Side-chain swaps in an antibody Fv designed against a Shewanella DUF3081 family protein

The starting design is an antibody Fv whose heavy and light chains sit across a helix, neighbouring strands and loops of a DUF3081 family protein from Shewanella. The target sequence may represent one domain of that protein. All structures and changes in binding described here are computed, and none has been checked by experiment.

Target: MKNEIDIQWVLRVVNKINAEGEKLDGGYKLNGLTVTSDLEGYNISIEDGRCSLHIGFHNVYDFDYPDASAIENFMARMRQVASSTAD

Starting design: VH: QVQLVQSGAEVKKPGSSVKVSCKASGGTFSNKILSWVRQAPGQGLEWMGWINPSSGAANYAQKFQGRVIITADESSNTAYMELNSLKSEDTAVYYCAKDVKVKVKKGGKLEDELQVIWGQGTMVTVSS VL: DIVLTQTPLSLPVSLGDQASISCRSSQSFLYSEELVQRHWYLQKPGQSPKLLIYKVSNRASGVPDRFSGSGSGTDFTLKISRVEAEDLGVYFCSQRFFNSAITFGAGTKLELK

Here is the predicted structure of the unmutated complex.
Amino acid sequence: MKNEIDIQWVLRVVNKINAEGEKLDGGYKLNGLTVTSDLEGYNISIEDGRCSLHIGFHNVYDFDYPDASAIENFMARMRQVASSTAD
Amino acid sequence: QVQLVQSGAEVKKPGSSVKVSCKASGGTFSNKILSWVRQAPGQGLEWMGWINPSSGAANYAQKFQGRVIITADESSNTAYMELNSLKSEDTAVYYCAKDVKVKVKKGGKLEDELQVIWGQGTMVTVSS
Amino acid sequence: DIVLTQTPLSLPVSLGDQASISCRSSQSFLYSEELVQRHWYLQKPGQSPKLLIYKVSNRASGVPDRFSGSGSGTDFTLKISRVEAEDLGVYFCSQRFFNSAITFGAGTKLELK
Repeated sequence: MKNEIDIQWVLRVVNKINAEGEKLDGGYKLNGLTVTSDLEGYNISIEDGRCSLHIGFHNVYDFDYPDASAIENFMARMRQVASSTAD
Repeated sequence: QVQLVQSGAEVKKPGSSVKVSCKASGGTFSNKILSWVRQAPGQGLEWMGWINPSSGAANYAQKFQGRVIITADESSNTAYMELNSLKSEDTAVYYCAKDVKVKVKKGGKLEDELQVIWGQGTMVTVSS
Repeated sequence: DIVLTQTPLSLPVSLGDQASISCRSSQSFLYSEELVQRHWYLQKPGQSPKLLIYKVSNRASGVPDRFSGSGSGTDFTLKISRVEAEDLGVYFCSQRFFNSAITFGAGTKLELK
């Protein structure tokens, strides 16, 4: 997939996970996605156990994944969070 | 125990430039945001920009865009803030500041806490 | 442009009083409020600012427990349960969304009556 990641959209998903997710050691979890951040709040990581998305300075990102199926599952989880209505 | 030591006071004429240095000592400069903040006499704090010294990436306040250049030399543990086309309203104390993590024990757990280390400030006076 | 409005701008107290300082952001980050970093600083006369409270409610290392922070949404508050002489000075709130610009409030001068 050659499409660039929409950082603003990802940050909205992160916000929902932080606001609505289950608090765990080191982060928050919602819909199989775990969000962690550094103490200073300049870096964010989102993981589902197979994929890892890191967003840092200048909104430069690094997306680590094993295969296309893992990407599809990760993005499906992200879209489900993005489309949910606050309960 | 990181300390930030800034260059000395400067008196400048309108239209000139100033370059203030900020050197980290007692630790490494590495990998964390360093900010520049100024304070005019009797006034509040005004953020000018930050730099990631490892990557050289910098972000500037819109007010200073085009007049300020923030750089870092990781090998000498020194950051610089250059302000061009000086006006009398640029008379201020200029600070560098750096976020650091401190490990502390809370309720039987070792946890990270945030600290911010500030330089001593550099007075820049712009007058004719 | 984001504005942080601090109230009051001047807060005269007697030693031992409670003190409360409020900060309000002009902009809501409706879908991103959890990414907003909100801090409090104290600047004593002739000194550099010092961090007191980070991320709304966490005391920085070495800050006495008479200082506390709270807040929700666009509003956050610093409280001092019993003002001591060493607490006098100017208090600044700050706000930053993720890795963007930092905004400071105008400051609140805590001073003796």

Numbering runs sequentially along each chain and follows no antibody scheme. Binder residues are labelled heavy or light, and unlabelled residues belong to the target.

CDR-L1 lies along the target helix, meeting Leu11, Arg12, Asn15, Asn18 and Ala19. In CDR-L3, light Phe98 nestles among Leu11, Tyr42, Asn43, Ile44 and Ile55, light Arg96 hydrogen-bonds to the loop from Glu40 to Tyr42, and light Asn99 bonds to Gly56 and Asn59. Heavy Ile33 and heavy Trp50 cover Tyr42 and Phe57, heavy Lys32 forms a salt bridge with Glu40, and CDR-H3 rests against Leu39 and Glu40. Each step is made from, and compared with, the best design so far.

Step 1 combines heavy D112S and light R96H. The bottom line is far poorer predicted binding. Heavy Asp112 in CDR-H3 only grazes Leu39, whereas light Arg96 bonds to the backbone of Glu40 and Gly41 and both bonds to and leans on Tyr42. The variant yields no reliable pose, so its contacts cannot be read. Histidine plausibly lacks the reach to replace arginine, but the two swaps cannot be separated.

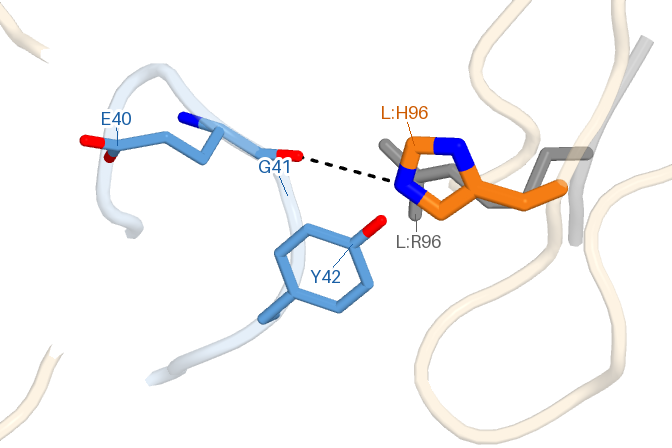
Light R96H beside Glu40, Gly41 and Tyr42, with the old side chain in gray, the new one in orange and target residues in blue. In every panel, a dashed line is a polar contact in that particular model; the description keeps to bonds found in a majority of the models.

Step 2 makes heavy E113N, and the predicted binding outlook is neutral. Both glutamate and asparagine merely brush Leu39 from CDR-H3, so the charge probably matters little here. The bond from light Asn99 to Asn59 disappears without evident cost. The starting design stays in place.

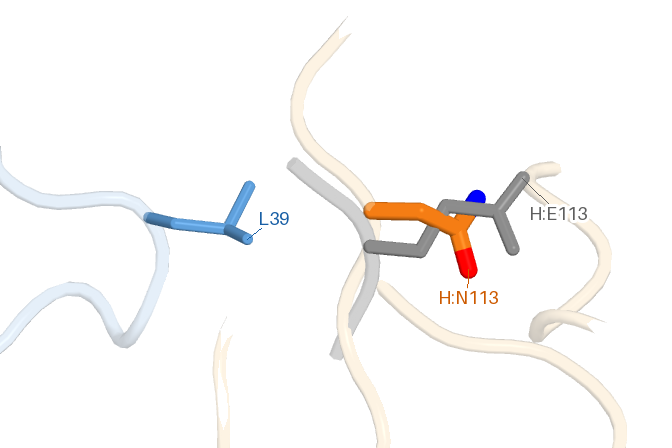
Heavy E113N near Leu39.

Introduced in step 3, light K55M lowers the predicted affinity. Light Lys55 in CDR-L2 has only marginal contact with Leu39, and the methionine variant cannot be placed with confidence. Methionine has a similar length but no charged amine, so a polar role for the lysine is possible, although the starting contacts do not explain the loss.

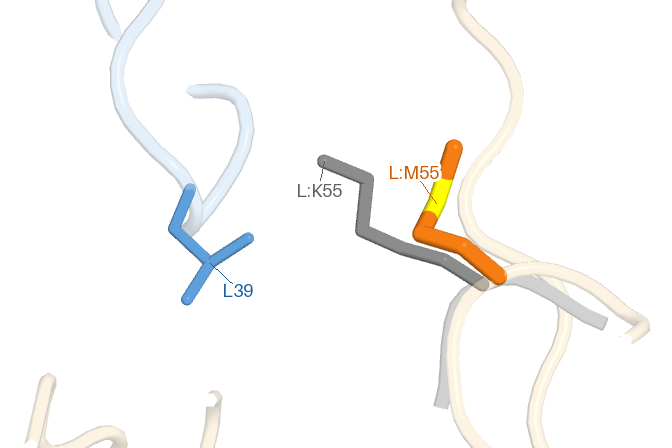
Light K55M near Leu39.

Step 4 makes light E34T, and the result is better predicted binding. In CDR-L1, light Glu34 lies against Asn15, Asn18 and Ala19, with a backbone hydrogen bond to Asn15. Threonine instead centres on Asn18, touching it and forming a hydrogen bond. Light Ser32 gains a bond to Asn15, light Leu35 reaches Val14, and heavy Asp99 trades its contact with Glu40 for a bond to Tyr42. The heavy Lys32 salt bridge and the contact of light Tyr31 with Arg12 are lost. A short, neutral hydroxyl side chain may suit this amide-lined helix face better than a long acid. The swap is carried forward.

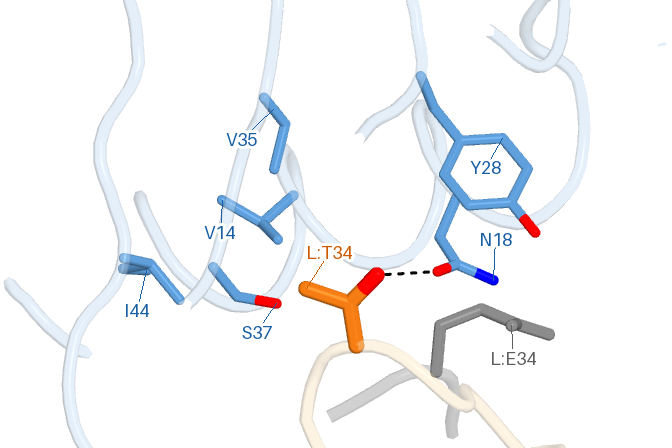
Light E34T with Val14, Asn18, Tyr28, Val35, Ser37 and Ile44, the old binder overlaid on the new pose.

For step 5, heavy K101R with light S32F, the predicted outlook is positive. In CDR-H3, heavy Lys101 rests on Leu39, while arginine turns to Glu40 and forms a salt bridge. In CDR-L1, phenylalanine gives up the serine's bond to Asn15 and lies against Leu11 and Arg12. Light Tyr31 now engages Arg12 and Asn15, heavy Asp99 returns from Tyr42 to Glu40, and light Leu35 leaves Val14. Charge pairing and added nonpolar burial are both reasonable explanations, and neither swap can be credited alone. Both join the best design so far.

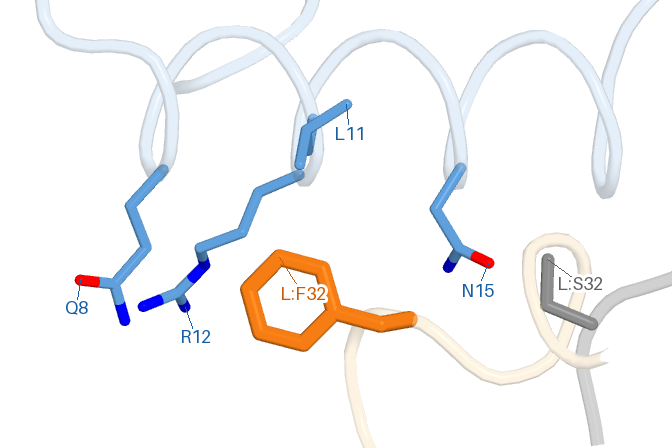
Light S32F with Gln8, Leu11, Arg12 and Asn15, the old binder overlaid on the new pose.

In step 6, light Y54F weakens the modelled affinity. This framework tyrosine only skims Leu39, and phenylalanine keeps no consistent contact with the target. Since only a hydroxyl is removed, that group may help to organise the edge of the site, but so faint a contact does not establish the cause.

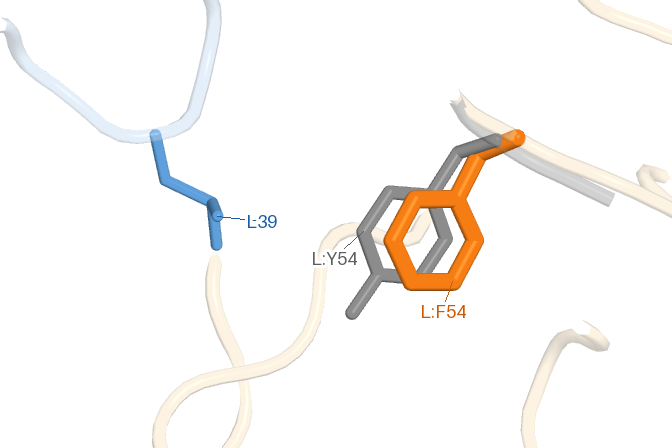
Light Y54F near Leu39.

Step 7 makes light R96K, and the net effect is poorer predicted binding. Lysine retains the bond to the Gly41 backbone and still leans on Tyr42, but the arginine's bonds to Glu40 and Tyr42 are gone. A bond from light Lys55 to the Leu39 backbone also disappears. Because the positive charge is preserved, the loop appears to need the broad guanidinium group, which can donate hydrogen bonds in several directions.

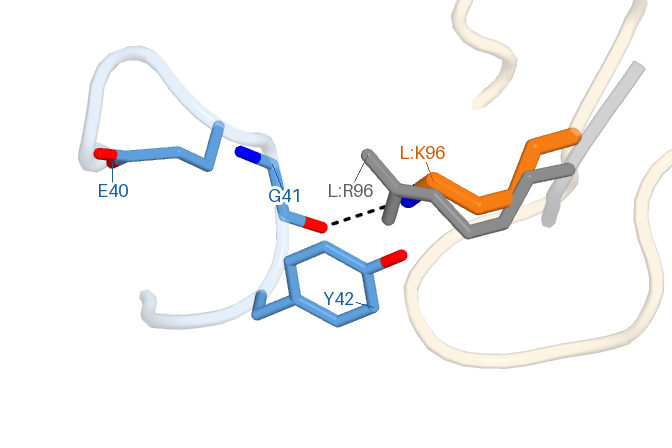
Light R96K with Glu40, Gly41 and Tyr42.

For light E33L in step 8, the computed outlook is essentially unchanged. This CDR-L1 position bonds to Asn15 through its backbone with either residue. A main-chain bond can survive a very different side chain, which probably explains the tolerance. Light Glu33 is retained.

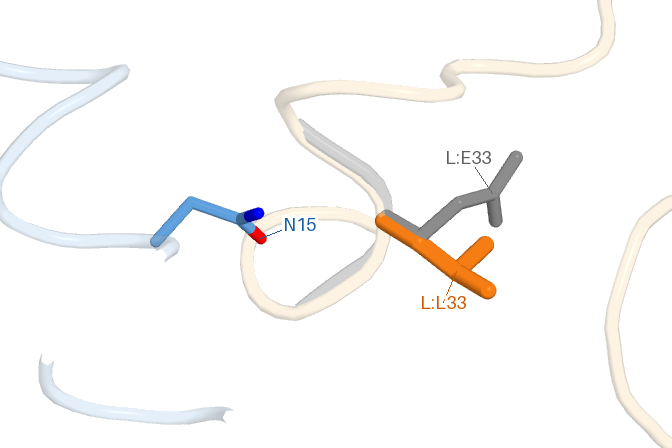
Light E33L beside Asn15.

Introduced in step 9, light Y31W reduces the predicted affinity. Tryptophan in CDR-L1 keeps both the tyrosine's contact with Arg12 and its backbone bond to Asn15, so the contacts do not account for the decline. The larger ring may be harder to accommodate beside the helix.

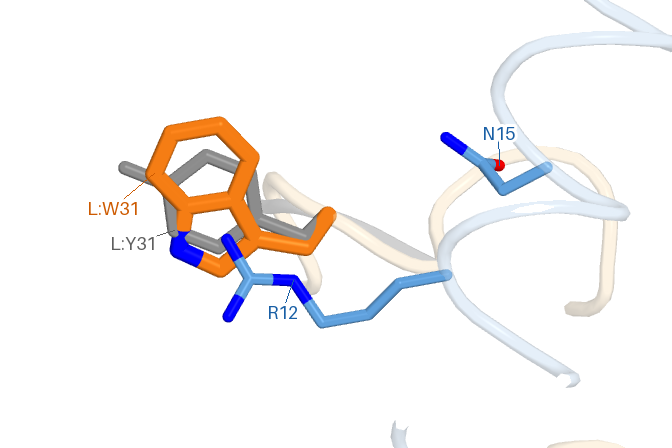
Light Y31W with Arg12 and Asn15.

Step 10 makes heavy D99H, and the verdict is weaker predicted binding. Aspartate and histidine both lie against Glu40 from CDR-H3. Removing an acid next to another acid might seem helpful, and the unchanged contact offers no explanation. The aspartate may instead help to shape its own loop.

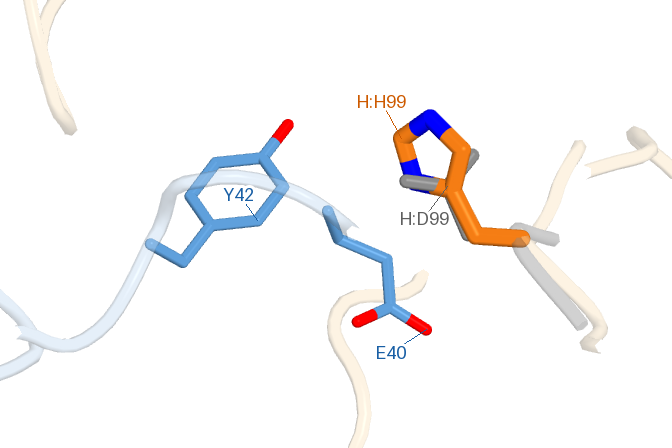
Heavy D99H with Glu40 and Tyr42.

For step 11, heavy I33D with light I102Q, the predicted outlook is negative. Heavy Ile33 in CDR-H1 touches both Tyr42 and Phe57, whereas aspartate keeps only Tyr42. In CDR-L3, glutamine loses the faint contact of light Ile102 with Tyr42. Heavy Asp99 and light Asn99 gain bonds to Tyr42, while the latter loses Asn59. Placing a charge against an aromatic patch is a likely penalty, though either swap could contribute.

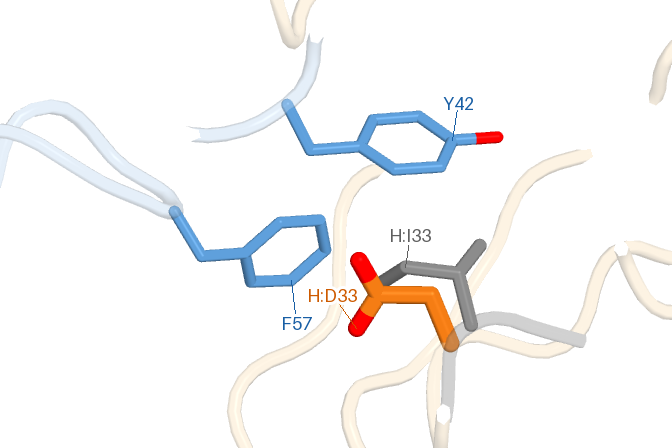
Heavy I33D with Tyr42 and Phe57.

In step 12, light Y54M diminishes the computed affinity. Methionine loses the tyrosine's slight contact with Leu39. Heavy Lys32 settles against Glu40, but light Arg96 loses its bond to Tyr42. Both replacements tried at this framework position lack the hydroxyl and fare worse, suggesting that the tyrosine supports the interface indirectly.

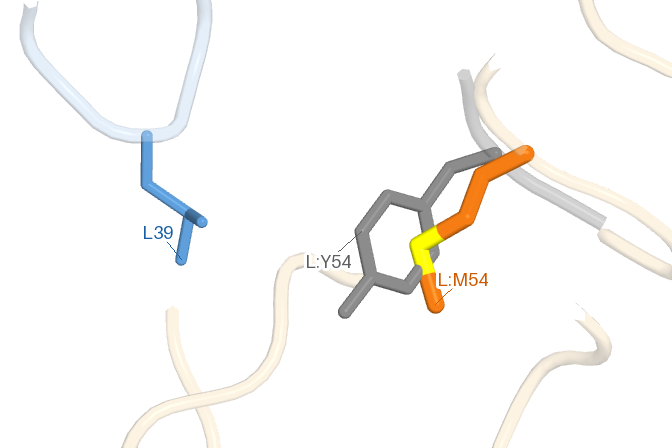
Light Y54M near Leu39.

Step 13 combines heavy R101I and light N99Q. On balance, predicted binding is about the same. Isoleucine abandons the Glu40 salt bridge and rests on Leu39. The longer glutamine in CDR-L3 gives up Asn59, but bonds to the backbone of Tyr42, Gly56 and His58 and touches Phe57. Heavy Lys32 and heavy Ala57 gain contacts with Glu40 and His58, respectively, while heavy Leu114 loses Glu40, light Arg96 loses Gly41 and light Phe98 loses Asn43. Gains and losses may cancel, or both swaps may be harmless. Neither is kept.

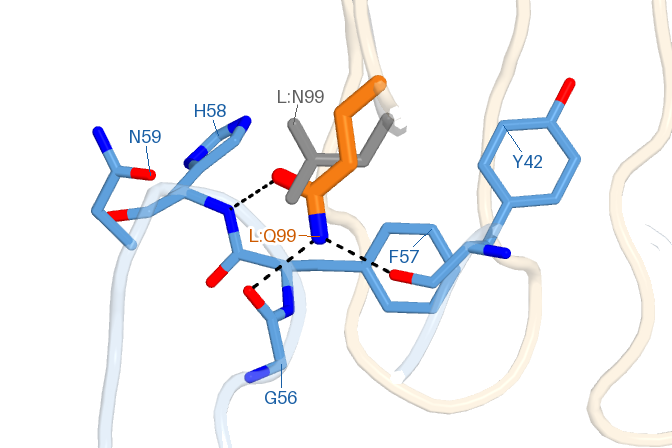
Light N99Q with Tyr42, Gly56, Phe57, His58 and Asn59.

For heavy A57S in step 14, the modelled outlook is neutral. Both small residues sit at the fringe of His58 in CDR-H2, and the added hydroxyl finds no target partner. The alanine remains.

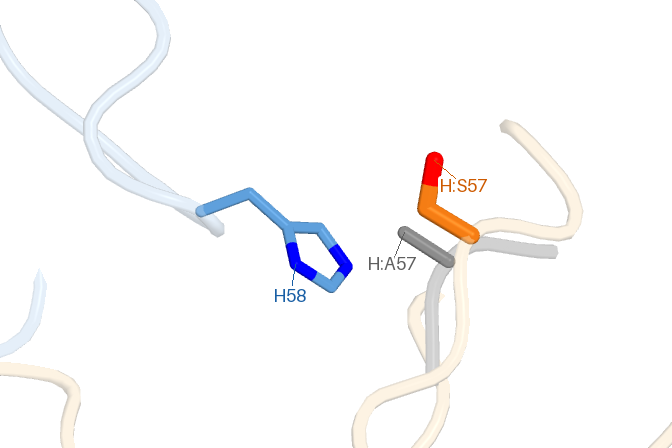
Heavy A57S near His58.

Introduced in step 15, light Y31G raises the predicted affinity. Glycine loses the ring's contact with Arg12 but keeps the backbone bond to Asn15, and light Glu33 gains a further hydrogen bond to Asn15. Together with the decline seen for tryptophan, this suggests that less bulk or greater backbone freedom lets CDR-L1 settle against the helix. The swap becomes part of the best design so far.

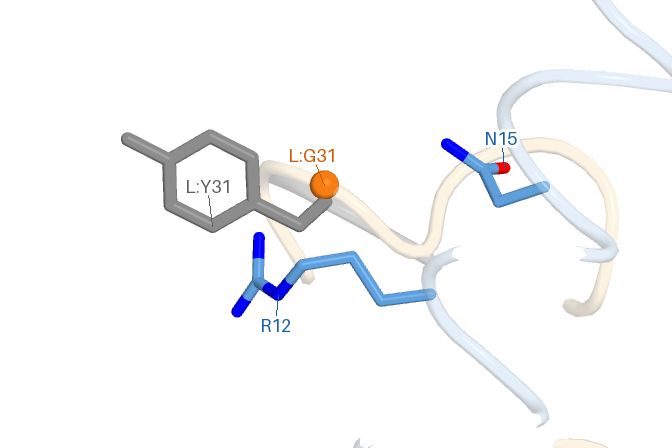
Light Y31G with Arg12 and Asn15.

Step 16 makes heavy L114F, and the upshot is little change in predicted binding. Both side chains cover Leu39 and Glu40 from CDR-H3. Heavy Lys32 gains contact with Glu40 and Tyr42, and heavy Ile33 gains a backbone bond to Tyr42. However, heavy Asp99 leaves Glu40, and light Arg96 loses its bonds to Gly41 and Tyr42. The ring seems to redistribute interactions without net benefit, and the leucine stays.

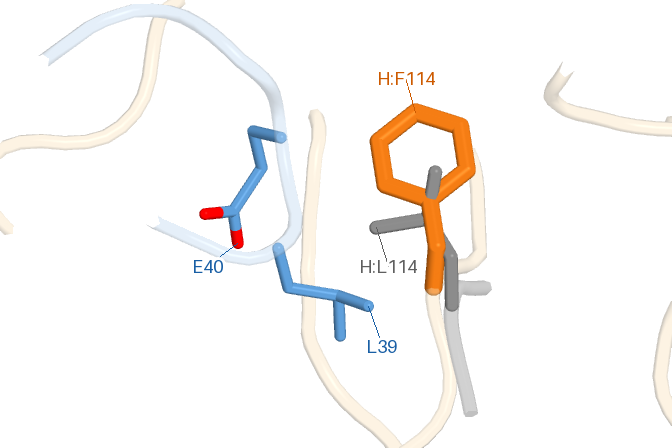
Heavy L114F with Leu39 and Glu40.

For step 17, light L35F with light R96I, the predicted outlook is unfavorable. In CDR-L1, phenylalanine extends the leucine's contact with Leu11 to Val14, Asn15 and Ile44. Isoleucine still touches Tyr42 but makes none of the arginine's hydrogen bonds. Elsewhere, heavy Asp99 bonds to Tyr42, heavy Arg101 reaches Leu39 and light Phe32 reaches Gln8. Given the lysine result, the lost arginine probably outweighs the extra packing, although the effect of light L35F alone is unknown.

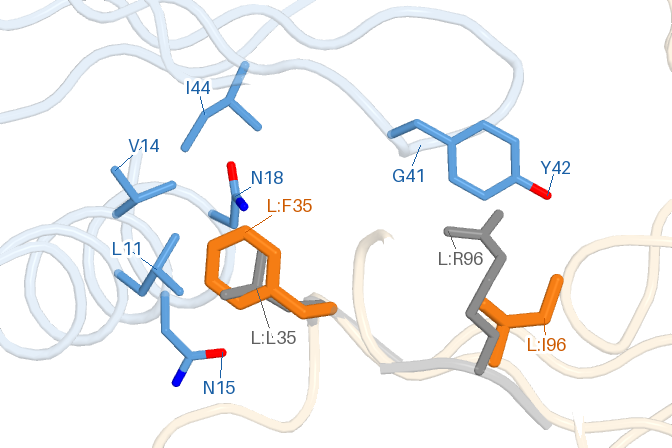
Light L35F and light R96I with Leu11, Val14, Asn15, Asn18, Gly41, Tyr42 and Ile44.

Introduced together in step 18, heavy R101G and light Q37G sharply reduce the predicted affinity. Heavy Gly101 offers Glu40 only a backbone bond in place of the arginine's packing and salt bridge. In CDR-L1, glycine removes the faint contact of light Gln37 with Glu40 and Gly41. Light Lys55 loses its bond to Leu39, while heavy Lys32 gains contact with Glu40. Since the design with heavy Ile101 held level, the salt bridge alone is unlikely to explain the drop. Lost bulk or looser loops at either position may contribute.

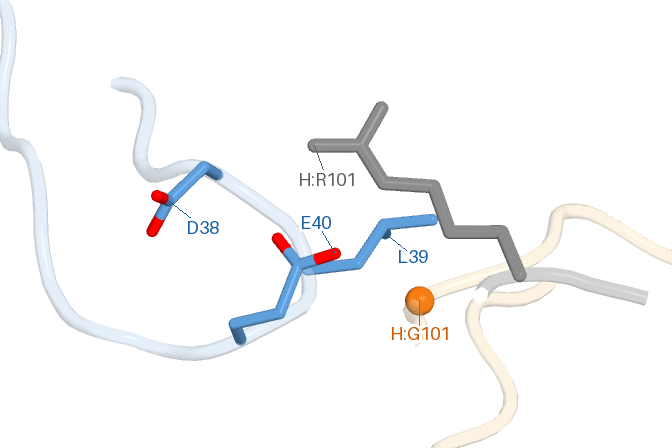
Heavy R101G with Asp38, Leu39 and Glu40.

The best design overall is that of step 15, carrying heavy K101R and light Y31G, S32F and E34T. It is predicted to bind far better than the starting design, and its interface is modelled with confidence.

Final design: VH: QVQLVQSGAEVKKPGSSVKVSCKASGGTFSNKILSWVRQAPGQGLEWMGWINPSSGAANYAQKFQGRVIITADESSNTAYMELNSLKSEDTAVYYCAKDVRVKVKKGGKLEDELQVIWGQGTMVTVSS VL: DIVLTQTPLSLPVSLGDQASISCRSSQSFLGFETLVQRHWYLQKPGQSPKLLIYKVSNRASGVPDRFSGSGSGTDFTLKISRVEAEDLGVYFCSQRFFNSAITFGAGTKLELK

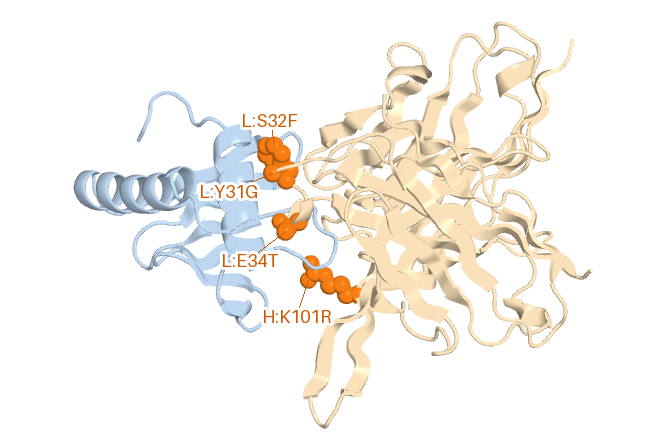
The whole final complex, with the target in pale blue, the binder in pale orange and side chains that differ from the start as orange spheres.

Along the target helix, the predictions favor a CDR-L1 that bonds closely to Asn15 and Asn18, with glycine at light 31 and threonine at light 34, while the side chain at light 33 can vary. Light Phe32, introduced as one of a pair, covers Leu11 and Arg12, and light Leu35 also meets Leu11. Light Phe98 fills the largely nonpolar patch between helix and strands, though it was never varied. Heavy Ile33, heavy Trp50 and heavy Asn52 cover Phe57, while heavy Ala58 and light Asn99 supply hydrogen bonds from Gly56 to Asn59.

At the loop from Leu39 to Tyr42, the predictions favor arginine at light 96, for which even lysine is an inadequate substitute. They also favor keeping light Tyr54, light Lys55 and heavy Asp99, with a substantial side chain such as arginine at heavy 101 and leucine or phenylalanine at heavy 114. They argue against a larger ring at light 31 and, less certainly because the swaps were paired, against an acid at heavy 33 or glycines at heavy 101 and light 37.